Mutations in a minibinder against an Escherichia coli chaperonin

The binder covers a largely helical surface of an Escherichia coli chaperonin, where a run of hydrophobic side chains is bordered by lysine and arginine. The binder has 87 residues and meets this surface mainly through its second and third helices.

Target sequence: MDYDHLVSQIQQLGGLEGFIAKRAMLEKMKDEILGLPEEEKRDLAALHDTARERQKQKFLEGFFIDVASIPGVGPARKAALRSFGIETAADVTRRSVKQVRGFGDHLTQAVIDWKASCERRNPSQA

Starting binder: SKKAERLLKRVRKAFKRLMKIDAESDPEAYVKAYEEFAEAVEELAELVEEAVEGGDPDDRDILLEIVEALLEMLEENEEKFIEIESS

The predicted pose of the binder on its target:
């Protein structure tokens, strides 16, 4: 077998082009392998966000509207909120408060602002 | 993982044999060793591809080691083949 025939036979086995293609594929796999710990970090971050939301909910359940100082919201309006199932800061959303008779944009915002003040007291956010 | 280790050893052995052969002196032996190396590389690359698709983070270090070893051997083989071609 002469030297020129050697090169031709190696080219039939895939040759230099075959191995260049294989190297490109392996470089891509290397990048995918390096991403494996990053995917795990994203999964852990998602779990942490869920746990943080649960802690926030439990924290807000300790702030009762009945004893809150909310501008414009006296005992009658607090009773109205309670009749709609709004008893703690955790129950407060703009939608839920606006469903209550007597709560327009101004009073609804007052209740929202009170909830925000409760949220600022959450030590887990530090 | 045992299968990947056996395949890597087979690839390294085939590579060592290939690098020892003087293509000018014994071109037929070189082609045969080249075929054996290419086959071993293909088998190991397929196994690595399957493992990467599995996405198990515990496999990261061993898969990276295997891929880096394959890349190194392929680069050396390319350099030798370029020398053969230019001779």
């Amino acid at each position: 077998m002469d030297y020129d025939h050697l090169v031709s036979q190696i080219q039939q086995l895939g040759g230099l082009e075959g191995f260049i293609a294989k190297r490109a594929m392996l470089e891509k796999m290397k990048d995918e392998i390096l991403g494996l710990p990053e995917e795990e970090k994203r999964d852990l971050a998602a779990l942490h966000d869920t746990a943080r939301e649960r802690q926030k909910q439990k924290f807000l359940e300790g702030f009762f509207i009945d004893v809150a100082s909310i501008p414009g919201v006296g005992p009658a309006r607090k009773a109205a909120l309670r009749s709609f199932g709004i008893e703690t800061a955790a129950d407060v959303t703009r939608r839920s408060v606006k469903q209550v008779r007597g709560f327009g944009d101004h009073l609804t915002q007052a209740v929202i602002d009170w909830k925000a003040s409760c949220e600022r007291r959450n030590p887990s956010q530090a | 993982s045992k299968k990947a280790e056996r395949l890597l050893k087979r690839v390294r052995k085939a590579f060592k044999r290939l690098m020892k052969i003087d293509a000018e002196s014994d071109p037929e032996a070189y082609v045969k060793a080249y075929e054996e190396f290419a086959e071993a590389v293909e088998e190991l690359a397929e196994l690595v591809e399957e493992a990467v698709e599995g996405g198990d983070p515990d496999d990261r270090d061993i898969l990276l080691e295997i891929v880096e070893a394959l890349l190194e051997m392929l680069e050396e083989n390319e350099e030798k083949f370029i020398e053969i071609e230019s001779s």

All structures and binding effects are computed, and none has been tested experimentally. Each variant is built on, and compared with, the working design, meaning the best design up to that point.

(1) In our computational screen, Leu64→Ile is predicted to weaken binding. The helix 3 leucine rests against target Lys30, Ile33 and Leu34. Branching closer to the backbone may suit this site less well, but the variant cannot be placed reliably, so its contacts are unknown. Leu64 stays.

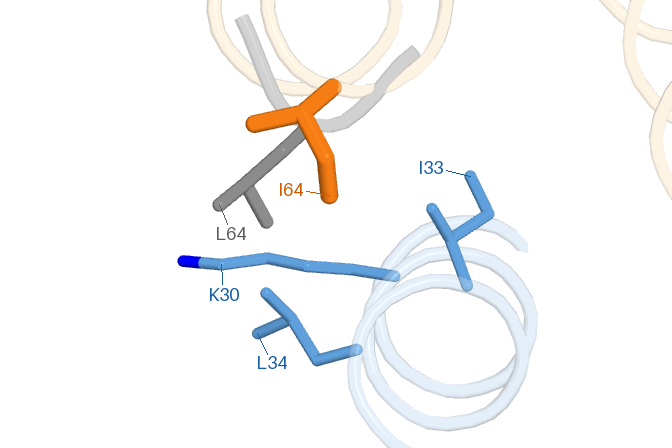
Leu64→Ile beside target Lys30, Ile33 and Leu34, with the old side chain gray, the new one orange and target residues blue. Dashes in these pictures mark polar contacts in a single prediction; the text follows the consensus of the predictions, so the two can differ.

(2) Ala45→Met is introduced in helix 2, and the predicted outcome for binding is an improvement. Alanine only grazes target Lys22, Met25 and Met29, whereas methionine packs against Lys22, Met25 and Leu26. Its long, flexible, nonpolar chain probably fills space that alanine leaves empty. Met45 enters the working design.

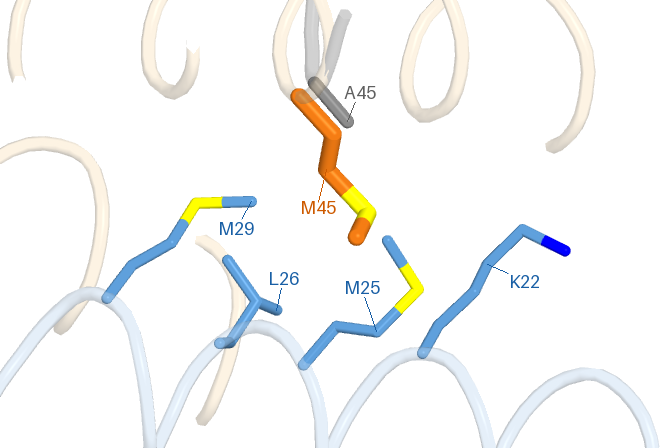
Ala45→Met with target Lys22, Met25, Leu26 and Met29.

(3) The variant with Glu28→Tyr and Leu71→Tyr shows a large loss of predicted affinity. In the working design, Glu28 touches target Met1, and Leu71 sits among target Arg23, Leu26 and Glu27. A ring may crowd the latter site, but no dependable complex emerges and either mutation could be responsible. Both are dropped.

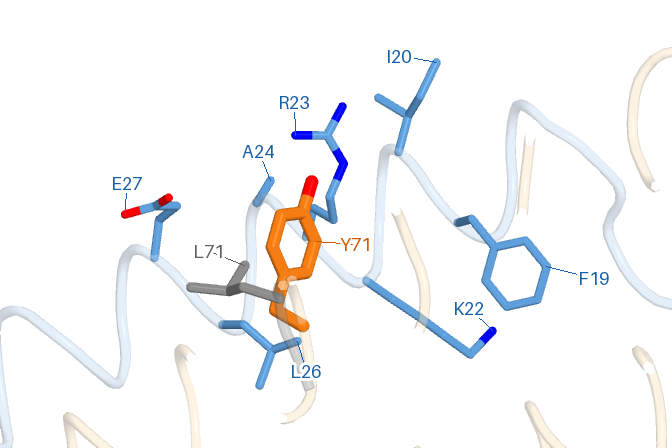
Leu71→Tyr laid onto the earlier design's pose, near target Arg23, Leu26 and Glu27.

(4) If Val52→Ile, Glu68→Tyr and Asn77→Ala are introduced, modeled binding improves. Position 52 keeps target Ile33 and trades target Glu32 for Met29, a more suitable partner for a nonpolar chain. Tyr68 lies against target Lys30, which the glutamate hardly reaches, and Ala77 retains the contact with target Phe19. Binder Val41, Met45 and Leu64 pick up target Lys22, Met29 and Ile33, respectively, though Leu64 leaves Lys30. Better nonpolar packing may explain the joint gain, and all three mutations are kept.

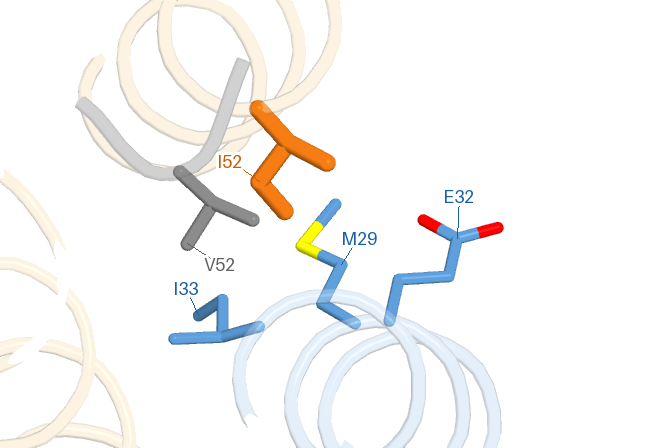
Val52→Ile with target Met29, Glu32 and Ile33.

(5) Together, Glu42→Asp, Glu78→Ser, Phe81→Trp and Ile84→Val are predicted to strengthen binding. Asp42 forms a salt bridge with target Lys22, which Glu42 only brushes in the working design. The larger Trp81 ring adds target Val7 to Ile10 and Leu16. Ser78 gives up packing and a salt bridge to target Arg23, while Val84 largely withdraws from target Tyr3, whose backbone hydrogen bond from the binder shifts to Glu85. The gains apparently outweigh the losses, and all four mutations carry forward.

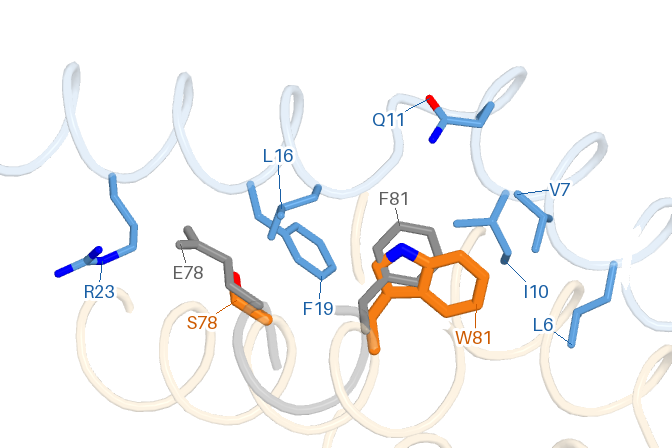
Phe81→Trp and Glu78→Ser near target Val7, Ile10, Leu16, Phe19 and Arg23.

(6) The binder receives Tyr30→Leu, Arg60→Met, Tyr68→Arg and Leu74→Val, and predicted binding declines sharply. Val74 holds target Phe19 but loses Lys22 and Arg23. Leu30 no longer reaches target Ile10, and Arg68 leaves target Lys30, possibly through charge repulsion. Met60 still meets target Ile33. Thinner packing at several sites is a plausible cause, and the set is discarded.

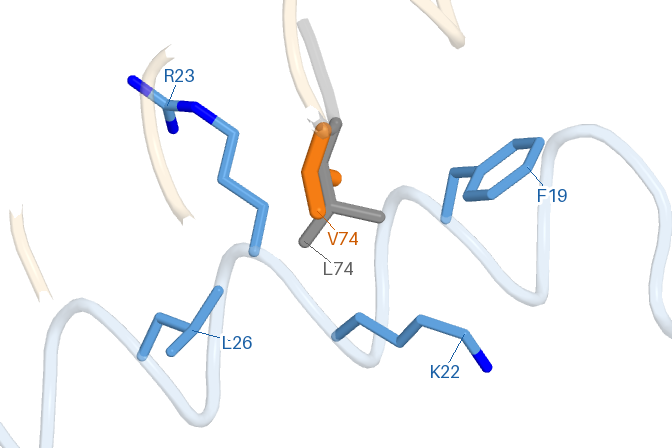
Leu74→Val with target Phe19, Lys22, Arg23 and Leu26.

(7) The Glu35→Asp variant has about the same predicted affinity as the working design. Both side chains lean on target Leu13 from helix 2, suggesting that this contact tolerates a shorter chain. Glu35 is retained.

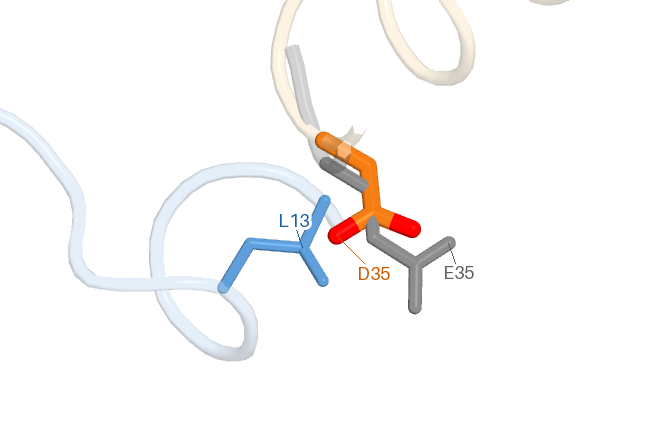
Glu35→Asp beside target Leu13.

(8) With Val31→Leu, Tyr34→Pro and Glu85→Asp, binding is expected to be severely impaired. Tyr34 contacts target Ile10, Leu13, Gly15 and Phe19 and hydrogen bonds to the Gly15 backbone; proline merely skims Phe19 and may also distort helix 2. Leu31 loses target Gln9 and Ile10, Asp85 loses target Tyr3, and binder Pro27 and Glu28 come away from target Met1. None of the mutations is kept.

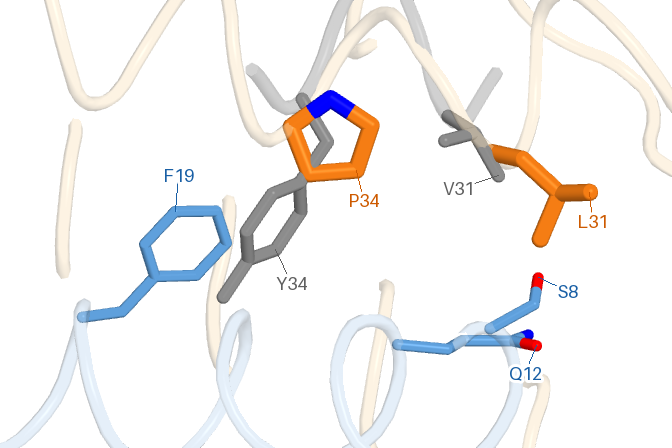
Tyr34→Pro and Val31→Leu, with the old binder laid onto the new pose, near target Ser8, Gln12 and Phe19.

(9) In the screen, Met45→Phe with Leu64→Tyr is predicted to weaken binding greatly. Phe45 meets the same target residues as methionine, and Tyr64 adds target Lys30 to Ile33 and Leu34. The contacts therefore do not explain the loss, although rigid rings may fit less comfortably than aliphatic chains. The working design stands.

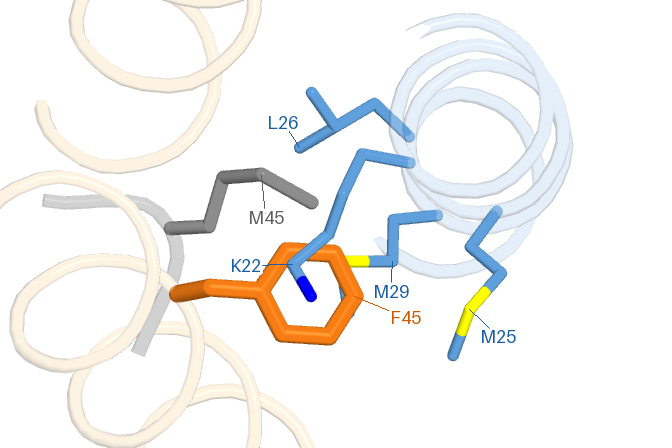
Met45→Phe with target Lys22, Met25, Leu26 and Met29.

(10) Met45→Lys, Ala77→Leu and Val84→Leu are made together, and the computed outcome is a steep decline in binding. The variant's placement is too uncertain to assign contacts. Lysine would bring a positive charge to methionine's site among target Met25, Leu26 and Met29, beside the like-charged Lys22. Added bulk near target Phe19 (position 77) or Tyr3 and Leu6 (position 84) could also contribute. All three are dropped.

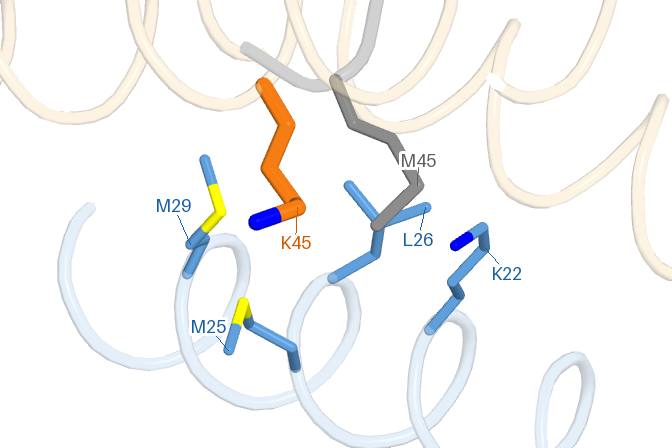
Met45→Lys with target Lys22, Met25, Leu26 and Met29.

(11) The variant carrying Leu71→Trp and Leu74→Phe shows a large loss of predicted affinity. Between them, these helix 3 leucines cover target Phe19, Lys22, Arg23, Leu26 and Glu27. Two aromatic rings may hold the helices apart, though there is no reliable model of the complex to confirm this. Both leucines stay.

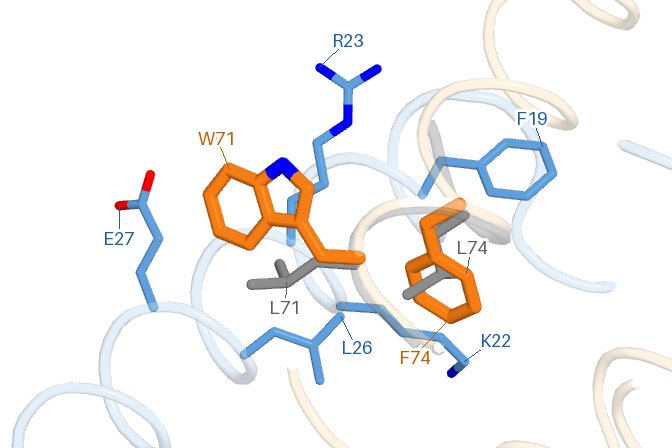
Leu74→Phe and Leu71→Trp with target Phe19, Lys22, Arg23, Leu26 and Glu27.

(12) If Pro57→Ser, Tyr68→Glu and Glu79→Ala are introduced in helix 3, predicted binding is essentially unchanged. Where proline scarcely reaches target Glu40, Ser57 hydrogen bonds to it and touches target Leu36 and Pro37. Glu68 replaces packing against target Lys30 with a salt bridge, and position 79 stays off the interface. The new polar bonds may only repay the cost of shedding water. The variant is not adopted.

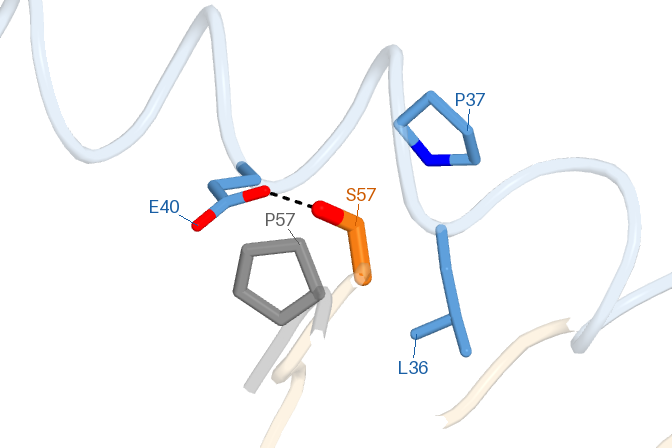
Pro57→Ser with target Leu36, Pro37 and Glu40.

(13) Ala38→Tyr, Leu74→Phe and Glu85→Asp are jointly predicted to weaken binding markedly. Tyr38 adds hydrogen bonds to the backbone of target Gly18 and Phe19, but neighboring binder Tyr34 loses its bond to target Gly15. Phe74 exchanges target Arg23 for Leu26, and Asp85 loses the backbone bond to target Tyr3. The larger rings may displace existing interactions while making their own. The set is discarded.

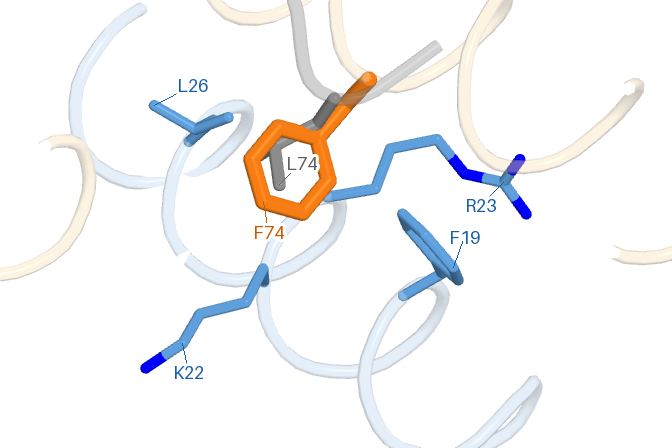
Leu74→Phe with target Phe19, Lys22, Arg23 and Leu26.

(14) The binder is given Met45→Gln, Leu64→Val, Tyr68→Phe and Glu75→Val, and modeled binding falls steeply. Gln45 loses target Lys22 and places a polar amide by Met25, Leu26 and Met29, while the shorter Val64 loses target Leu34. Phe68 still meets target Lys30, and Val75 makes fuller contact with target Arg23. Positions 45 and 64 are thus the likelier causes, though neither is isolated. Nothing carries forward.

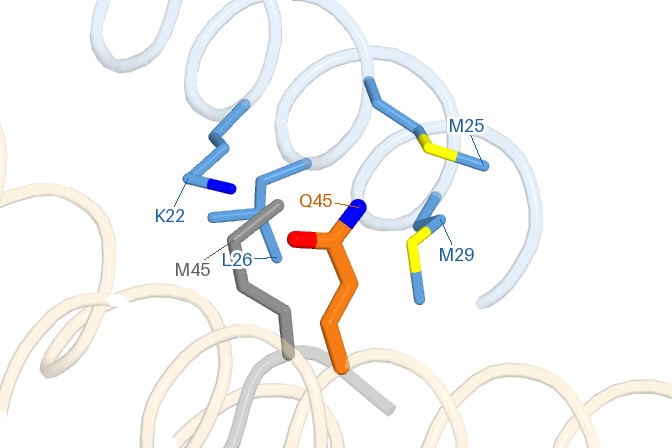
Met45→Gln with target Lys22, Met25, Leu26 and Met29.

(15) The variant combining Glu28→Asp, Val31→Thr, Ile52→Phe and Leu70→His has far lower predicted affinity, and how it sits on the target is unresolved. In the working design, Glu28 meets target Met1, Val31 target Gln9 and Ile10, Ile52 target Met29 and Ile33, and Leu70 target Leu26. Polar groups at 31 and 70, or extra bulk at 52, could spoil this mostly nonpolar packing. All four are dropped.

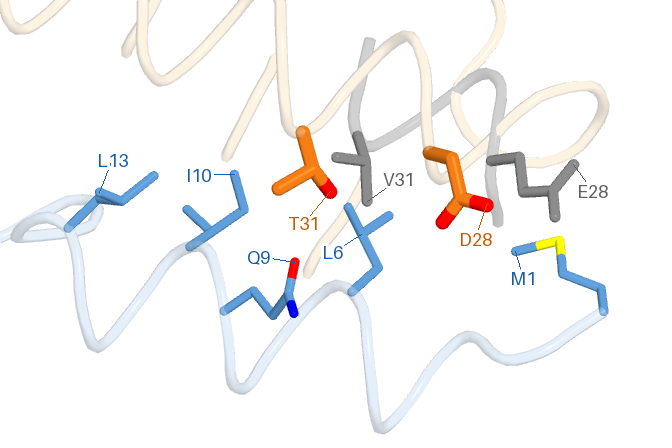
Val31→Thr and Glu28→Asp with target Met1, Leu6, Gln9, Ile10 and Leu13.

(16) With Glu49→Lys, Tyr68→His and Glu85→Asp, binding is expected to stay about the same. Lys49 keeps target Met29 despite the charge reversal, and His68 retains only a faint contact with target Lys30. Asp85 preserves the backbone hydrogen bond to target Tyr3 and also bonds to it through its side chain. These effects may be small or may cancel. The working design is unchanged.

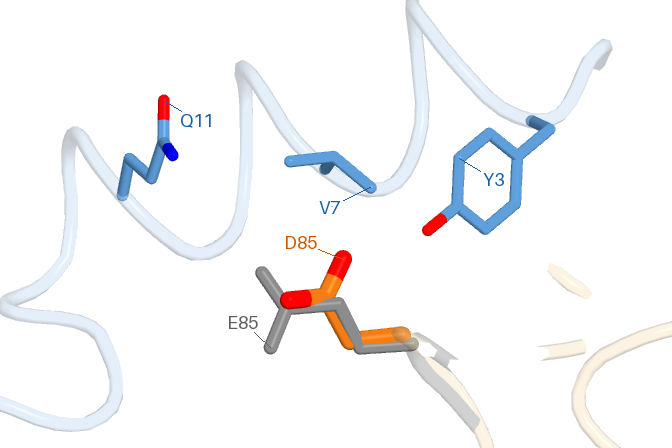
Glu85→Asp with target Tyr3, Val7 and Gln11.

(17) In the screen, Glu35→Arg with Glu85→Leu is predicted to strengthen binding. Arg35 rests on target Leu13, as glutamate does. Leu85, near the end of helix 3, keeps the backbone bond to target Tyr3 and adds nonpolar contact with target Val7. That contact is a plausible source of the gain, although Arg35 may contribute. Both are kept.

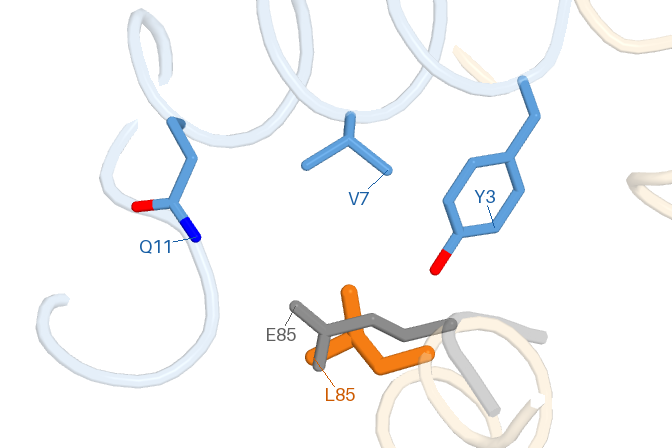
Glu85→Leu with target Tyr3, Val7 and Gln11.

The best design overall is variant 17, which carries Glu35→Arg, Glu42→Asp, Ala45→Met, Val52→Ile, Glu68→Tyr, Asn77→Ala, Glu78→Ser, Phe81→Trp, Ile84→Val and Glu85→Leu. It is predicted to bind far better than the starting binder, and its interface is modeled with confidence.

Final binder: SKKAERLLKRVRKAFKRLMKIDAESDPEAYVKAYREFAEAVDELMELVEEAIEGGDPDDRDILLEIVYALLEMLEEASEKWIEVLSS

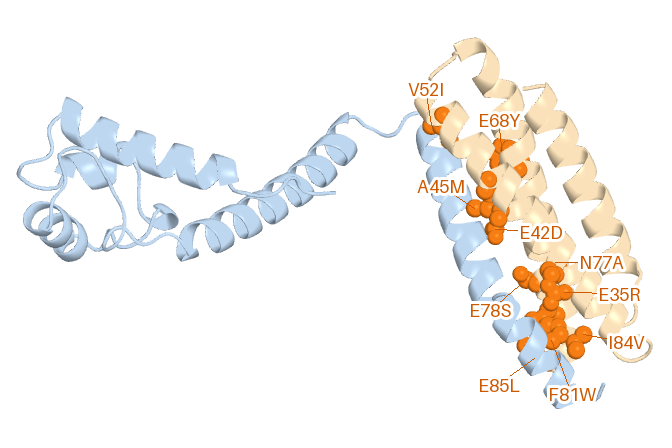
The final complex, with the target pale blue, the binder pale orange and side chains that differ from the start as orange spheres.

For this target, the predictions favor closely fitted hydrophobic packing along both binder helices. The clearest single gain is methionine at position 45, facing target Met25, Leu26 and Met29. Binder Leu64, Leu70, Leu71 and Leu74, together with Ile52 and Val67, supply medium-sized aliphatic chains along the target stretch from Phe19 to Leu34. Around target Val7, Ile10 and Leu16, the favored design combines the rings of Tyr34 and Trp81 with Val31 and Leu85. Its polar anchors are hydrogen bonds from Tyr34 to target Gly15 and from the Leu85 backbone to target Tyr3, plus salt bridges from Asp42 and Glu75 to target Lys22 and Arg23. Binder positions 35, 49 and 68 appear more tolerant.

The predictions disfavor isoleucine at binder position 64. On the evidence of combined mutations only, they also argue against aromatic rings at 45, 64, 71 or 74, valine at 64 or 74, polar or charged residues at 45, and proline at 34. Extra contacts alone do not ensure better predicted binding, and they seem most useful when the existing hydrophobic fit is preserved.